# Design review: an antibody Fv against a TonB C-terminal domain-containing protein

The target is a TonB C-terminal domain-containing protein from Candidatus Desantisbacteria.

Target sequence: MGEAGGKGMTEQAEEEIIADVSDLDSPIRVIKYIGVECPFLSYKGMKGLILLKILIDGDGNPVRIEIIRNDLEQFPSFSENAIKAVRKWQFSKPMINNSPVCVWYILPIRFKG

Starting Fv, numbered sequentially along each chain: VH: EVQLVQSGAEVKKPGSSVKVSCKASGGTLNNYPASWVRQAPGQGLEWMGGILIVLDLVNYAQKFQGRVTITADESTSTAYMELSSLRSEDTAVYYCARGLDPLSTSFDGLDSWGQGTLVTVSS VL: NFMLTQPHSVSESPGKTVTISCTRSSGNIGRHNLYWYQQRPGSAPTTVIYRRNLRASGVPDRFSGSIDSSSNSASLTISGLKTEDEADYYCQSRDKSLNSMVFGGGTKLTVL

Co-folded model of the target and the binder:
Amino acid sequence: MGEAGGKGMTEQAEEEIIADVSDLDSPIRVIKYIGVECPFLSYKGMKGLILLKILIDGDGNPVRIEIIRNDLEQFPSFSENAIKAVRKWQFSKPMINNSPVCVWYILPIRFKG
Amino acid sequence: EVQLVQSGAEVKKPGSSVKVSCKASGGTLNNYPASWVRQAPGQGLEWMGGILIVLDLVNYAQKFQGRVTITADESTSTAYMELSSLRSEDTAVYYCARGLDPLSTSFDGLDSWGQGTLVTVSS
Amino acid sequence: NFMLTQPHSVSESPGKTVTISCTRSSGNIGRHNLYWYQQRPGSAPTTVIYRRNLRASGVPDRFSGSIDSSSNSASLTISGLKTEDEADYYCQSRDKSLNSMVFGGGTKLTVL
């Protein structure tokens, strides 16, 4: 299986400039939210924190999502459903001096039981 | 508003260690960058290191690397700073302080400061 | 690696305006956040200015922060000086490469 494409993206963006969230003009906010809950009733009492590290582009789109903490890793559906939902979210546009930037943002998802 | 309450003053002998605690009340320390800053008598502020508790992300100032250990107890929203191999020049007030931005991994600016803990190192 | 240099002391009369400078030794000061802390004698520091020019909650509007990229310096300006403004003032910025805090040496403000 050959490596498909990425060539056009890497050629166009020879170096990705990722800003520090602390340098933004305004804090990141969720503009469009789609709530997704765990479908397994037997897991409804489960508690834990999942932290997602999200690369947000200059238009507020989540373009990469990494799990950096998962208190519920024994039950993969929690993080899988969280990522599936967050891929559909829209964030506020990250700006420095009124210019769009890319930023890594850490999103907490707490399951309260 | 969050309040950071530190452990009480300590008198230590050279060569020993000290562990200072910093507990949040009325809020949390866990998801904010937290820093330890010291101030020797008549001197300026000096950053020692910091922690983001929810990620167990710790960073130390180069000057203190190897002598300082920063830990935390997430369940009590408490950070600890331990300084070993104490010398007389470690006599200072030690502050904890909370950063501005939740879930930032950057040790940047500080907002809420603890009351300070005087550590006196003398024989 | 950089240093922040402040004058050791400044003084001014009540009702007047004082400016405390903070000069960055390398790198463009305008591309970094810069913070100002006030420390009254015997007290913990409190934050006065964050992110270059934003006043912290409860700080009077006679306090202002600014950046001058041409001199690579920041300024804390206090107008309408009051005796309660007598304190030590520290600037601070982050060293991005080390992810660490760098404080200026501090400036003692005396209100005569």
């Amino acid at each position: 299986m050959g490596e498909a494409g990425g060539k056009g993206m890497t050629e166009q963006a020879e170096e990705e400039i990722i800003a520090d969230v602390s340098d933004l003009d305004s804090p990141i906010r969720v503009i469009k939210y789609i709530g997704v809950e765990c479908p397994f009733l037997s897991y409804k009492g489960m508690k834990g924190l999942i932290l997602l590290k999200i690369l947000i582009d200059g238009d507020g789109n989540p373009v990469r999502i990494e799990i950096i903490r998962n208190d519920l890793e024994q039950f993969p559906s929690f993080s899988e459903n969280a990522i599936k939902a967050v891929r559909k979210w829209q964030f506020s546009k990250p700006m420095i001096n009124n210019s769009p930037v890319c930023v890594w943002y850490i999103l907490p998802i707490r399951f309260k039981g | 508003e969050v309040q950071l309450v530190q452990s009480g003053a300590e008198v230590k002998k050279p060569g020993s260690s000290v562990k200072v605690s910093c507990k949040a009340s009325g809020g949390t320390l866990n998801n904010y960058p937290a820093s330890w800053v010291r101030q020797a008598p008549g001197q300026g502020l000096e950053w020692m290191g910091g922690i983001l508790i929810v990620l167990d992300l710790v960073n130390y100032a180069q000057k203190f690397q190897g002598r300082v250990t920063i830990t935390a107890d997430e369940s009590t929203s408490t950070a600890y700073m331990e300084l070993s191999s104490l010398r007389s020049e470690d006599t200072a007030v030690y502050y904890c302080a909370r950063g501005l931005d939740p879930l930032s991994t950057s040790f940047d600016g500080l907002d809420s400061w603890g009351q300070g803990t005087l550590v006196t190192v003398s024989s | 690696n950089f240093m922040l240099t402040q004058p050791h002391s400044v003084s001014e009369s009540p009702g007047k305006t004082v400016t405390i400078s903070c000069t960055r030794s390398s790198g463009n000061i305008g591309r970094h956040n810069l913070y100002w802390y006030q420390q009254r004698p015997g007290s913990a520091p409190t934050t006065v200015i964050y992110r270059r020019n934003l006043r912290a909650s409860g700080v009077p509007d006679r306090f202002s922060g600014s950046i001058d990229s041409s001199s690579n310096s920041a300024s804390l300006t206090i107008s309408g000086l009051k005796t309660e403004d007598e304190a030590d003032y520290y600037c601070q910025s982050r060293d991005k490469s080390l992810n660490s805090m760098v404080f200026g040496g501090g400036t003692k403000l005396t209100v005569l």

All structures and outcomes described here are computed predictions, and none has been measured.

## The hydrophobic patch and the contacts at target S22

Round 1 assesses heavy-chain L55F, and the variant is predicted to underperform the starting design by a wide margin. In CDR-H2, the leucine rests against target L51 and I68, part of a hydrophobic patch on the target's strands. With phenylalanine, the model cannot place the binder reliably, perhaps because a rigid ring does not fit where the branched leucine does. The start remains the incumbent, the best design so far.

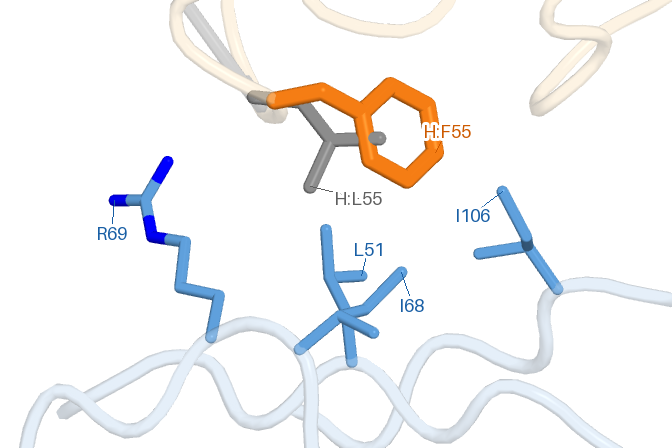
Heavy-chain L55F, laid onto the earlier design's pose, with the old side chain gray, the new one orange and target L51, I68, R69 and I106 blue. The close-ups each come from a single predicted structure, whose polar contacts are dashed; the discussion ignores those that don't recur across predictions.

Round 2 pairs heavy-chain D108Y with light-chain R51S, and the model estimates diminished binding. The CDR-H3 tyrosine lies against target S22, which the aspartate only grazes, but the short CDR-L2 serine loses the arginine's hydrogen bond to that residue's backbone. The lost bond is a plausible cause, though this round cannot separate the swaps. Neither is kept.

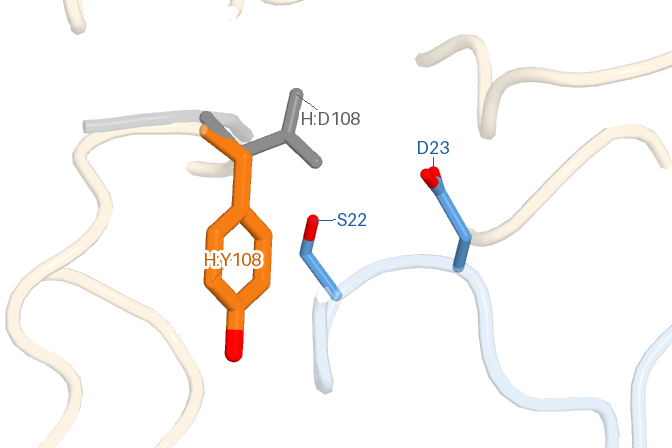
Heavy-chain D108Y beside target S22 and D23.

## The light-chain rim and CDR-H3

Carrying light-chain R31G in round 3, the binder forms a predicted interaction that roughly matches the incumbent's. Neither residue at this CDR-L1 position makes a lasting contact with the target, so there seems little to lose. The incumbent stays.

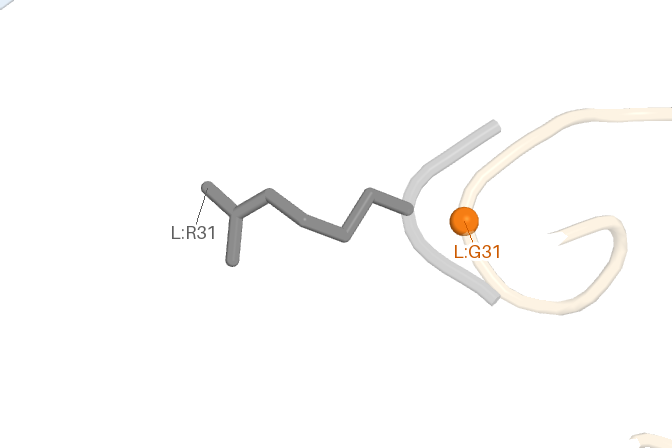
Light-chain R31G, with no target residue near enough to be drawn.

In round 4, predicted binding after light-chain R52H is weaker. Neither arginine nor histidine engages the target consistently from this CDR-L2 position, so the contacts do not explain the loss. The swap is dropped.

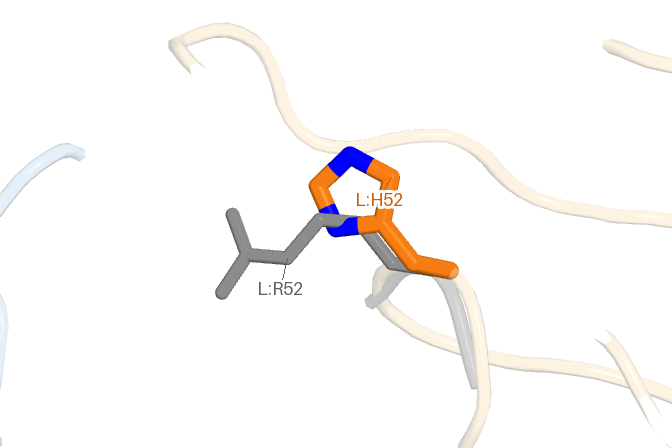
Light-chain R52H, with the old binder laid onto the new pose and no target residue near enough to be drawn.

In round 5, heavy-chain S104A helps predicted binding. The CDR-H3 serine has no regular partner, while alanine brushes target V21. Nearby, heavy-chain S106 gains a hydrogen bond to target S22, and heavy-chain D108 settles against the same residue. Removing a hydroxyl beside a nonpolar valine may let the loop sit more closely. This variant becomes the incumbent.

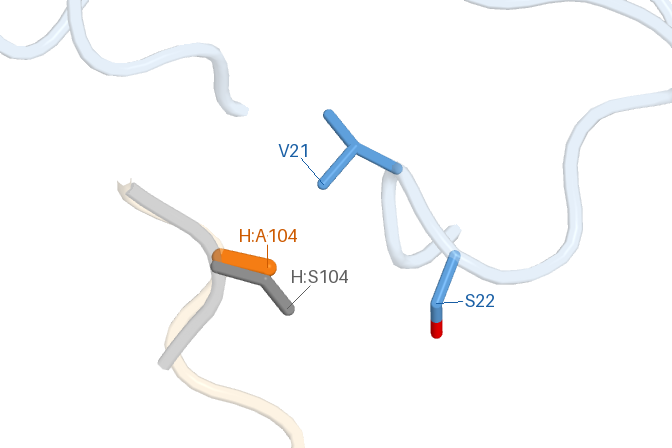
Heavy-chain S104A beside target V21 and S22.

## CDR-H2 and the target's acidic stretch

Round 6 looks at heavy-chain L55W, and the predicted call is greatly reduced binding. Leucine's packing against target L51 and I68 gives way to a complex with no dependable arrangement, and the swap is dropped. Both aromatic replacements fare badly, suggesting that size and shape matter here as well as hydrophobicity.

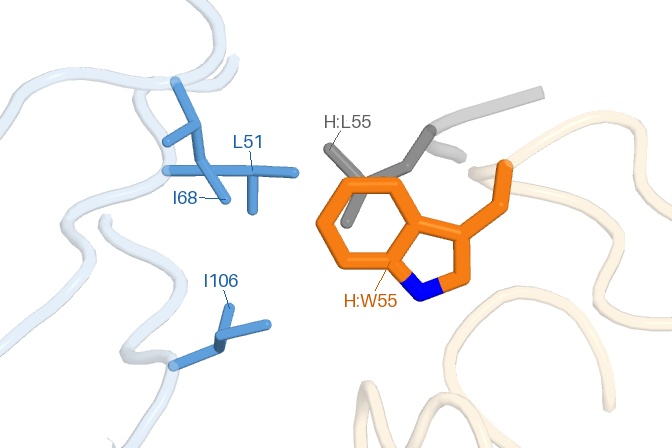
Heavy-chain L55W with target L51, I68 and I106.

Round 7 assesses light-chain N33T with light-chain R94Y, and the binder is predicted to fall far below the incumbent. Before the swaps, the CDR-L1 asparagine hydrogen-bonds to the backbone of target S22, and the CDR-L3 arginine forms salt bridges with target D20 and D23. Afterwards the binder's placement is uncertain. Threonine has less reach and tyrosine has no positive charge, so either could be responsible. Both are discarded.

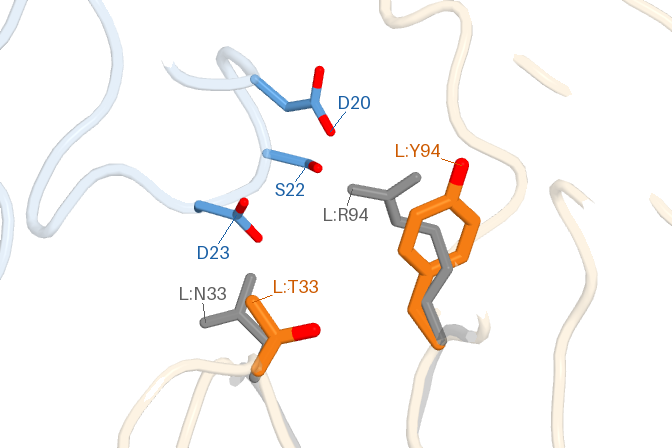
Light-chain N33T and R94Y with target D20, S22 and D23.

For round 8, the model estimates that light-chain N33D with light-chain R51N sharply diminishes binding. Both original side chains hydrogen-bond to the backbone of target S22, and the arginine also reaches that of target L24. The variant has no trustworthy pose. Aspartate cannot donate hydrogen bonds as asparagine does and brings negative charge to an acidic stretch, while the other swap removes length and positive charge. Either may contribute, and neither is kept.

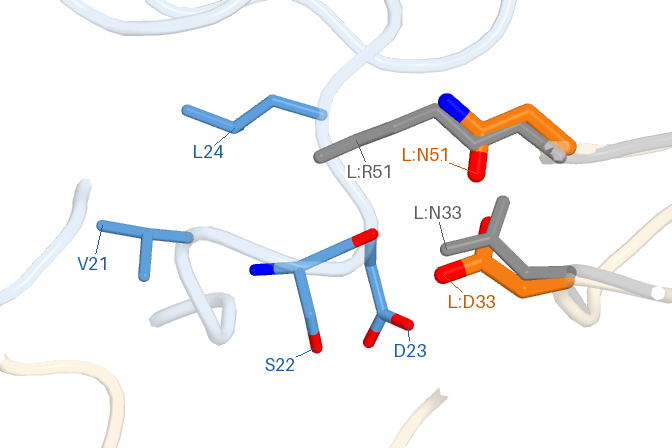
Light-chain N33D and R51N, laid onto the earlier design's pose, with target V21, S22, D23 and L24.

## CDR-L2 and the CDR3 loops

Carrying light-chain R52K in round 9, the binder forms a stronger predicted interaction than the incumbent. Lysine hydrogen-bonds to target N97, where arginine has no steady partner. The backbone of light-chain G30 also bonds to target N97, and light-chain N33 adds bonds to the backbone of target D23 and L24. Since charge is unchanged, the gain probably reflects a fit that neither arginine nor histidine achieves. The swap joins heavy-chain S104A in the incumbent.

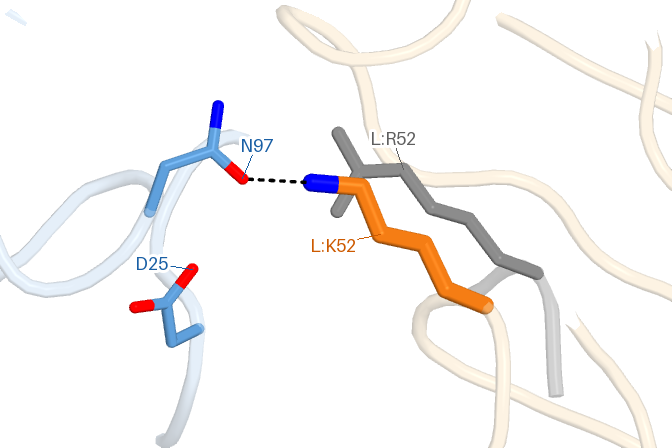
Light-chain R52K with target D25 and N97.

In round 10, predicted binding after heavy-chain T105D is weaker. The CDR-H3 threonine only skims target I106. Aspartate packs against it and forms a salt bridge with target K53, but also sits close to target D20. Repulsion between the acids may outweigh the new contacts, and the threonine stays.

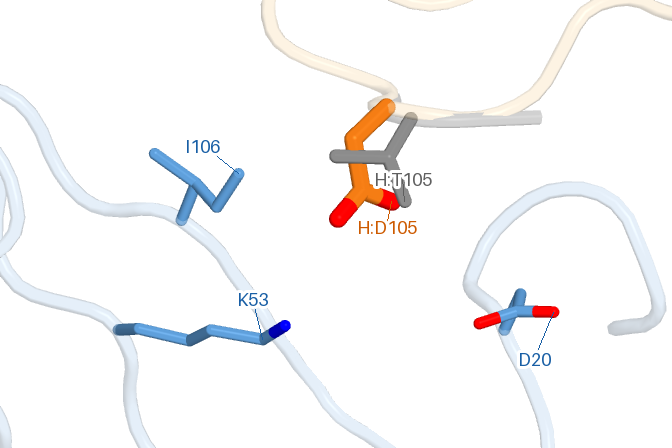
Heavy-chain T105D among target D20, K53 and I106.

In round 11, light-chain R51F severely hinders predicted binding. In the incumbent, this arginine hydrogen-bonds to the backbone of target V21 and L24 and lies against target S26 and P27. Phenylalanine could offer packing but cannot make those bonds, which may be why the model finds no convincing pose. The swap is dropped.

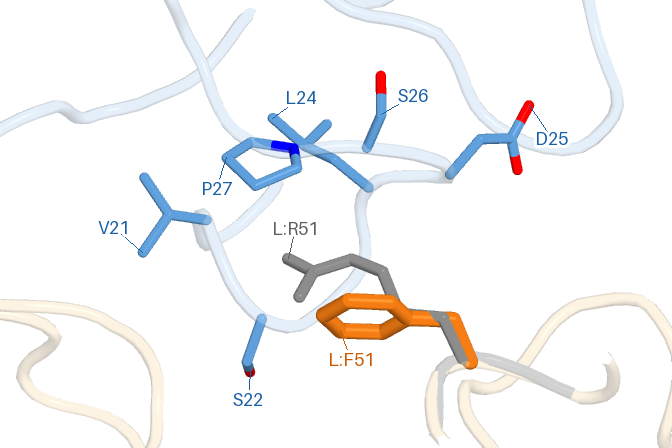
Light-chain R51F, laid onto the earlier design's pose, with target V21, S22, L24, D25, S26 and P27.

Round 12 looks at light-chain R51S alone, and the predicted call is much weaker binding. Again no reliable pose emerges. Serine is polar but probably too short to reach the target backbone, so arginine stays. The same swap accompanies a smaller loss in round 2, but that variant has a different parent and also carries heavy-chain D108Y, so the difference cannot be assigned.

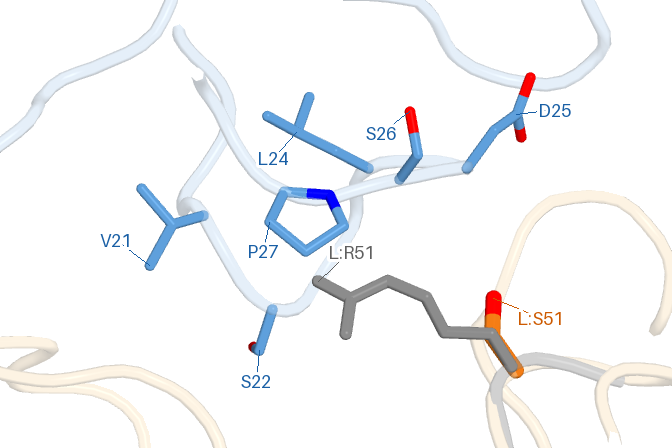
Light-chain R51S, laid onto the earlier design's pose, with target V21, S22, L24, D25, S26 and P27.

Round 13 assesses light-chain K96M, and the binder is predicted to perform much like the incumbent. The CDR-L3 lysine's salt bridges to target D20 and D23 disappear, and methionine finds no lasting contact. Other residues may compensate: heavy-chain S106 gains a hydrogen bond to target D20, while light-chain R94 packs against that aspartate and bonds to target S22. The incumbent keeps its lysine.

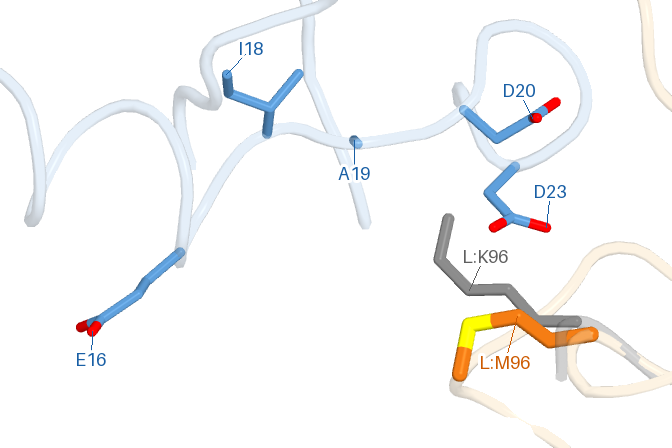
Light-chain K96M with target E16, I18, A19, D20 and D23.

For round 14, the model estimates that heavy-chain L103W diminishes binding. Tryptophan meets the same target residues as the CDR-H3 leucine, L51, I106 and P108, but the pose shifts. Light-chain G30 loses its bond to target N97, and light-chain N33 loses those to the backbone of target D23 and L24. Extra bulk on the patch appears to pull CDR-L1 out of position. The leucine stays.

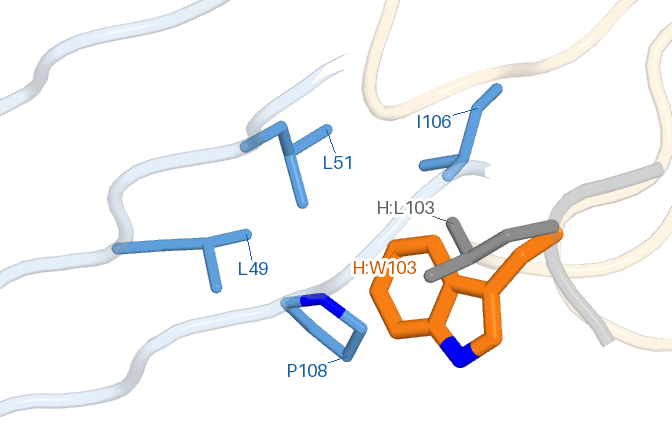
Heavy-chain L103W with target L49, L51, I106 and P108.

## The edges of the interface

Carrying heavy-chain N31D and light-chain L54K in round 15, the binder forms a stronger predicted interaction than the incumbent. In CDR-H1, an asparagine with no stable contact becomes an aspartate that forms a salt bridge with target R110. In CDR-L2, a leucine that only grazes target D25 becomes a lysine that hydrogen-bonds to its backbone and to target S26. Both suit their polar surroundings, but neither is tested alone. The pair enters the incumbent.

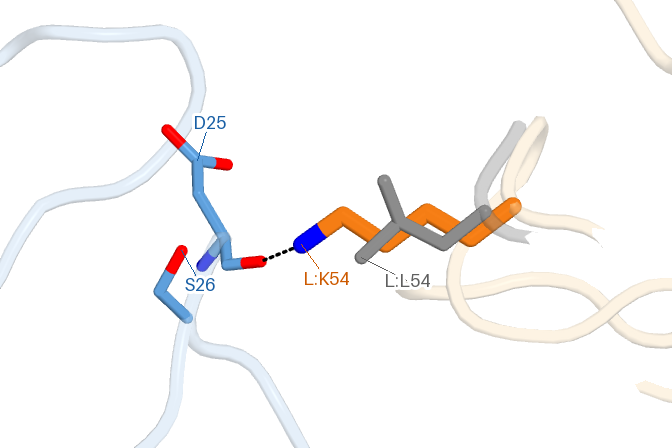
Light-chain L54K beside target D25 and S26.

In round 16, predicted binding after light-chain R31S and light-chain K52R is weaker. The first swap gives up glancing contacts with target I96 and N97, and the second removes lysine's hydrogen bond to target N97. Light-chain G30 also loses its bond there. Heavy-chain D108 loses its bond to target S22, though it escapes the like charge of target D23. Round 9 points to the return of arginine as the likelier cause. Neither swap is kept.

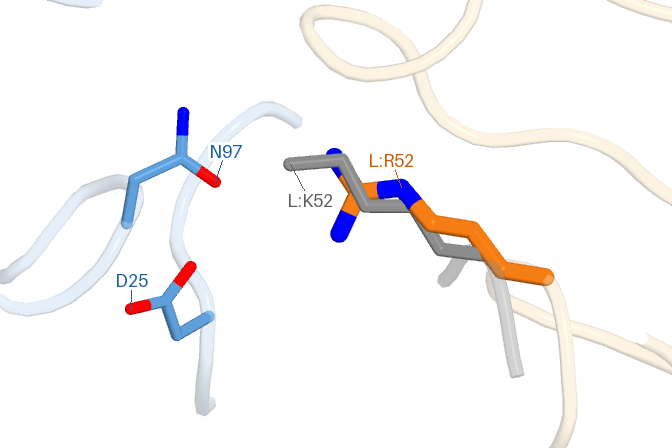
Light-chain K52R with target D25 and N97.

In round 17, light-chain R31S alone is predicted to be roughly binding-neutral. Serine keeps a faint contact with target I96 and gives up the one with target N97. This agrees with the tolerance of glycine in round 3 and supports light-chain K52R as the source of the loss in round 16. The incumbent stands.

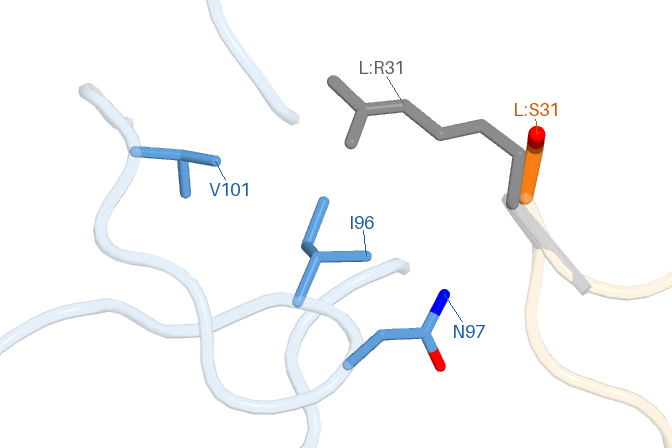
Light-chain R31S with target I96, N97 and V101.

## The whole interface

The best design overall comes from round 15 and carries heavy-chain N31D and S104A with light-chain R52K and L54K. It is predicted to bind far better than the start, and its interface is modelled with confidence.

Final Fv: VH: EVQLVQSGAEVKKPGSSVKVSCKASGGTLNDYPASWVRQAPGQGLEWMGGILIVLDLVNYAQKFQGRVTITADESTSTAYMELSSLRSEDTAVYYCARGLDPLATSFDGLDSWGQGTLVTVSS VL: NFMLTQPHSVSESPGKTVTISCTRSSGNIGRHNLYWYQQRPGSAPTTVIYRKNKRASGVPDRFSGSIDSSSNSASLTISGLKTEDEADYYCQSRDKSLNSMVFGGGTKLTVL

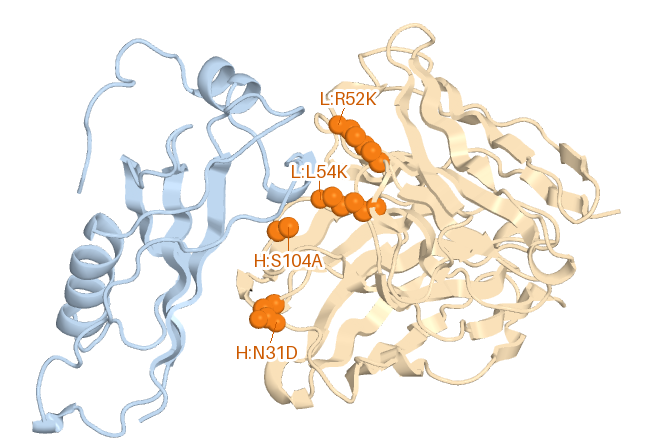
The final complex, with the target pale blue, the binder pale orange and side chains that differ from the start as orange spheres.

On the hydrophobic patch of target L51, I68, I106 and P108, the predictions favor leucine at heavy-chain 55 and 103 over the aromatics tried. Alongside, heavy-chain V54 packs against target L51 and heavy-chain E74 pairs with target R69, though neither is varied. Elsewhere in CDR-H3, the predictions prefer a small nonpolar alanine at heavy-chain 104 and disfavor aspartate at heavy-chain 105, near target D20.

Along target D20 to P27, they favor hydrogen-bond donors and positive charge. Light-chain R51 is the clearest case, with a long side chain that reaches the target backbone. Light-chain N33 and R94 also look worth keeping, although that evidence comes from paired swaps.

At the edges, they favor lysine over arginine or histidine at light-chain 52, facing target N97. They also favor the combination of aspartate at heavy-chain 31, facing target R110, and lysine at light-chain 54, facing target D25 and S26. Light-chain 31 and 96 tolerate the replacements tried. The main things to avoid, by these predictions, are aromatic bulk on the patch, added negative charge beside the acidic stretch and the loss of donors to the target's backbone.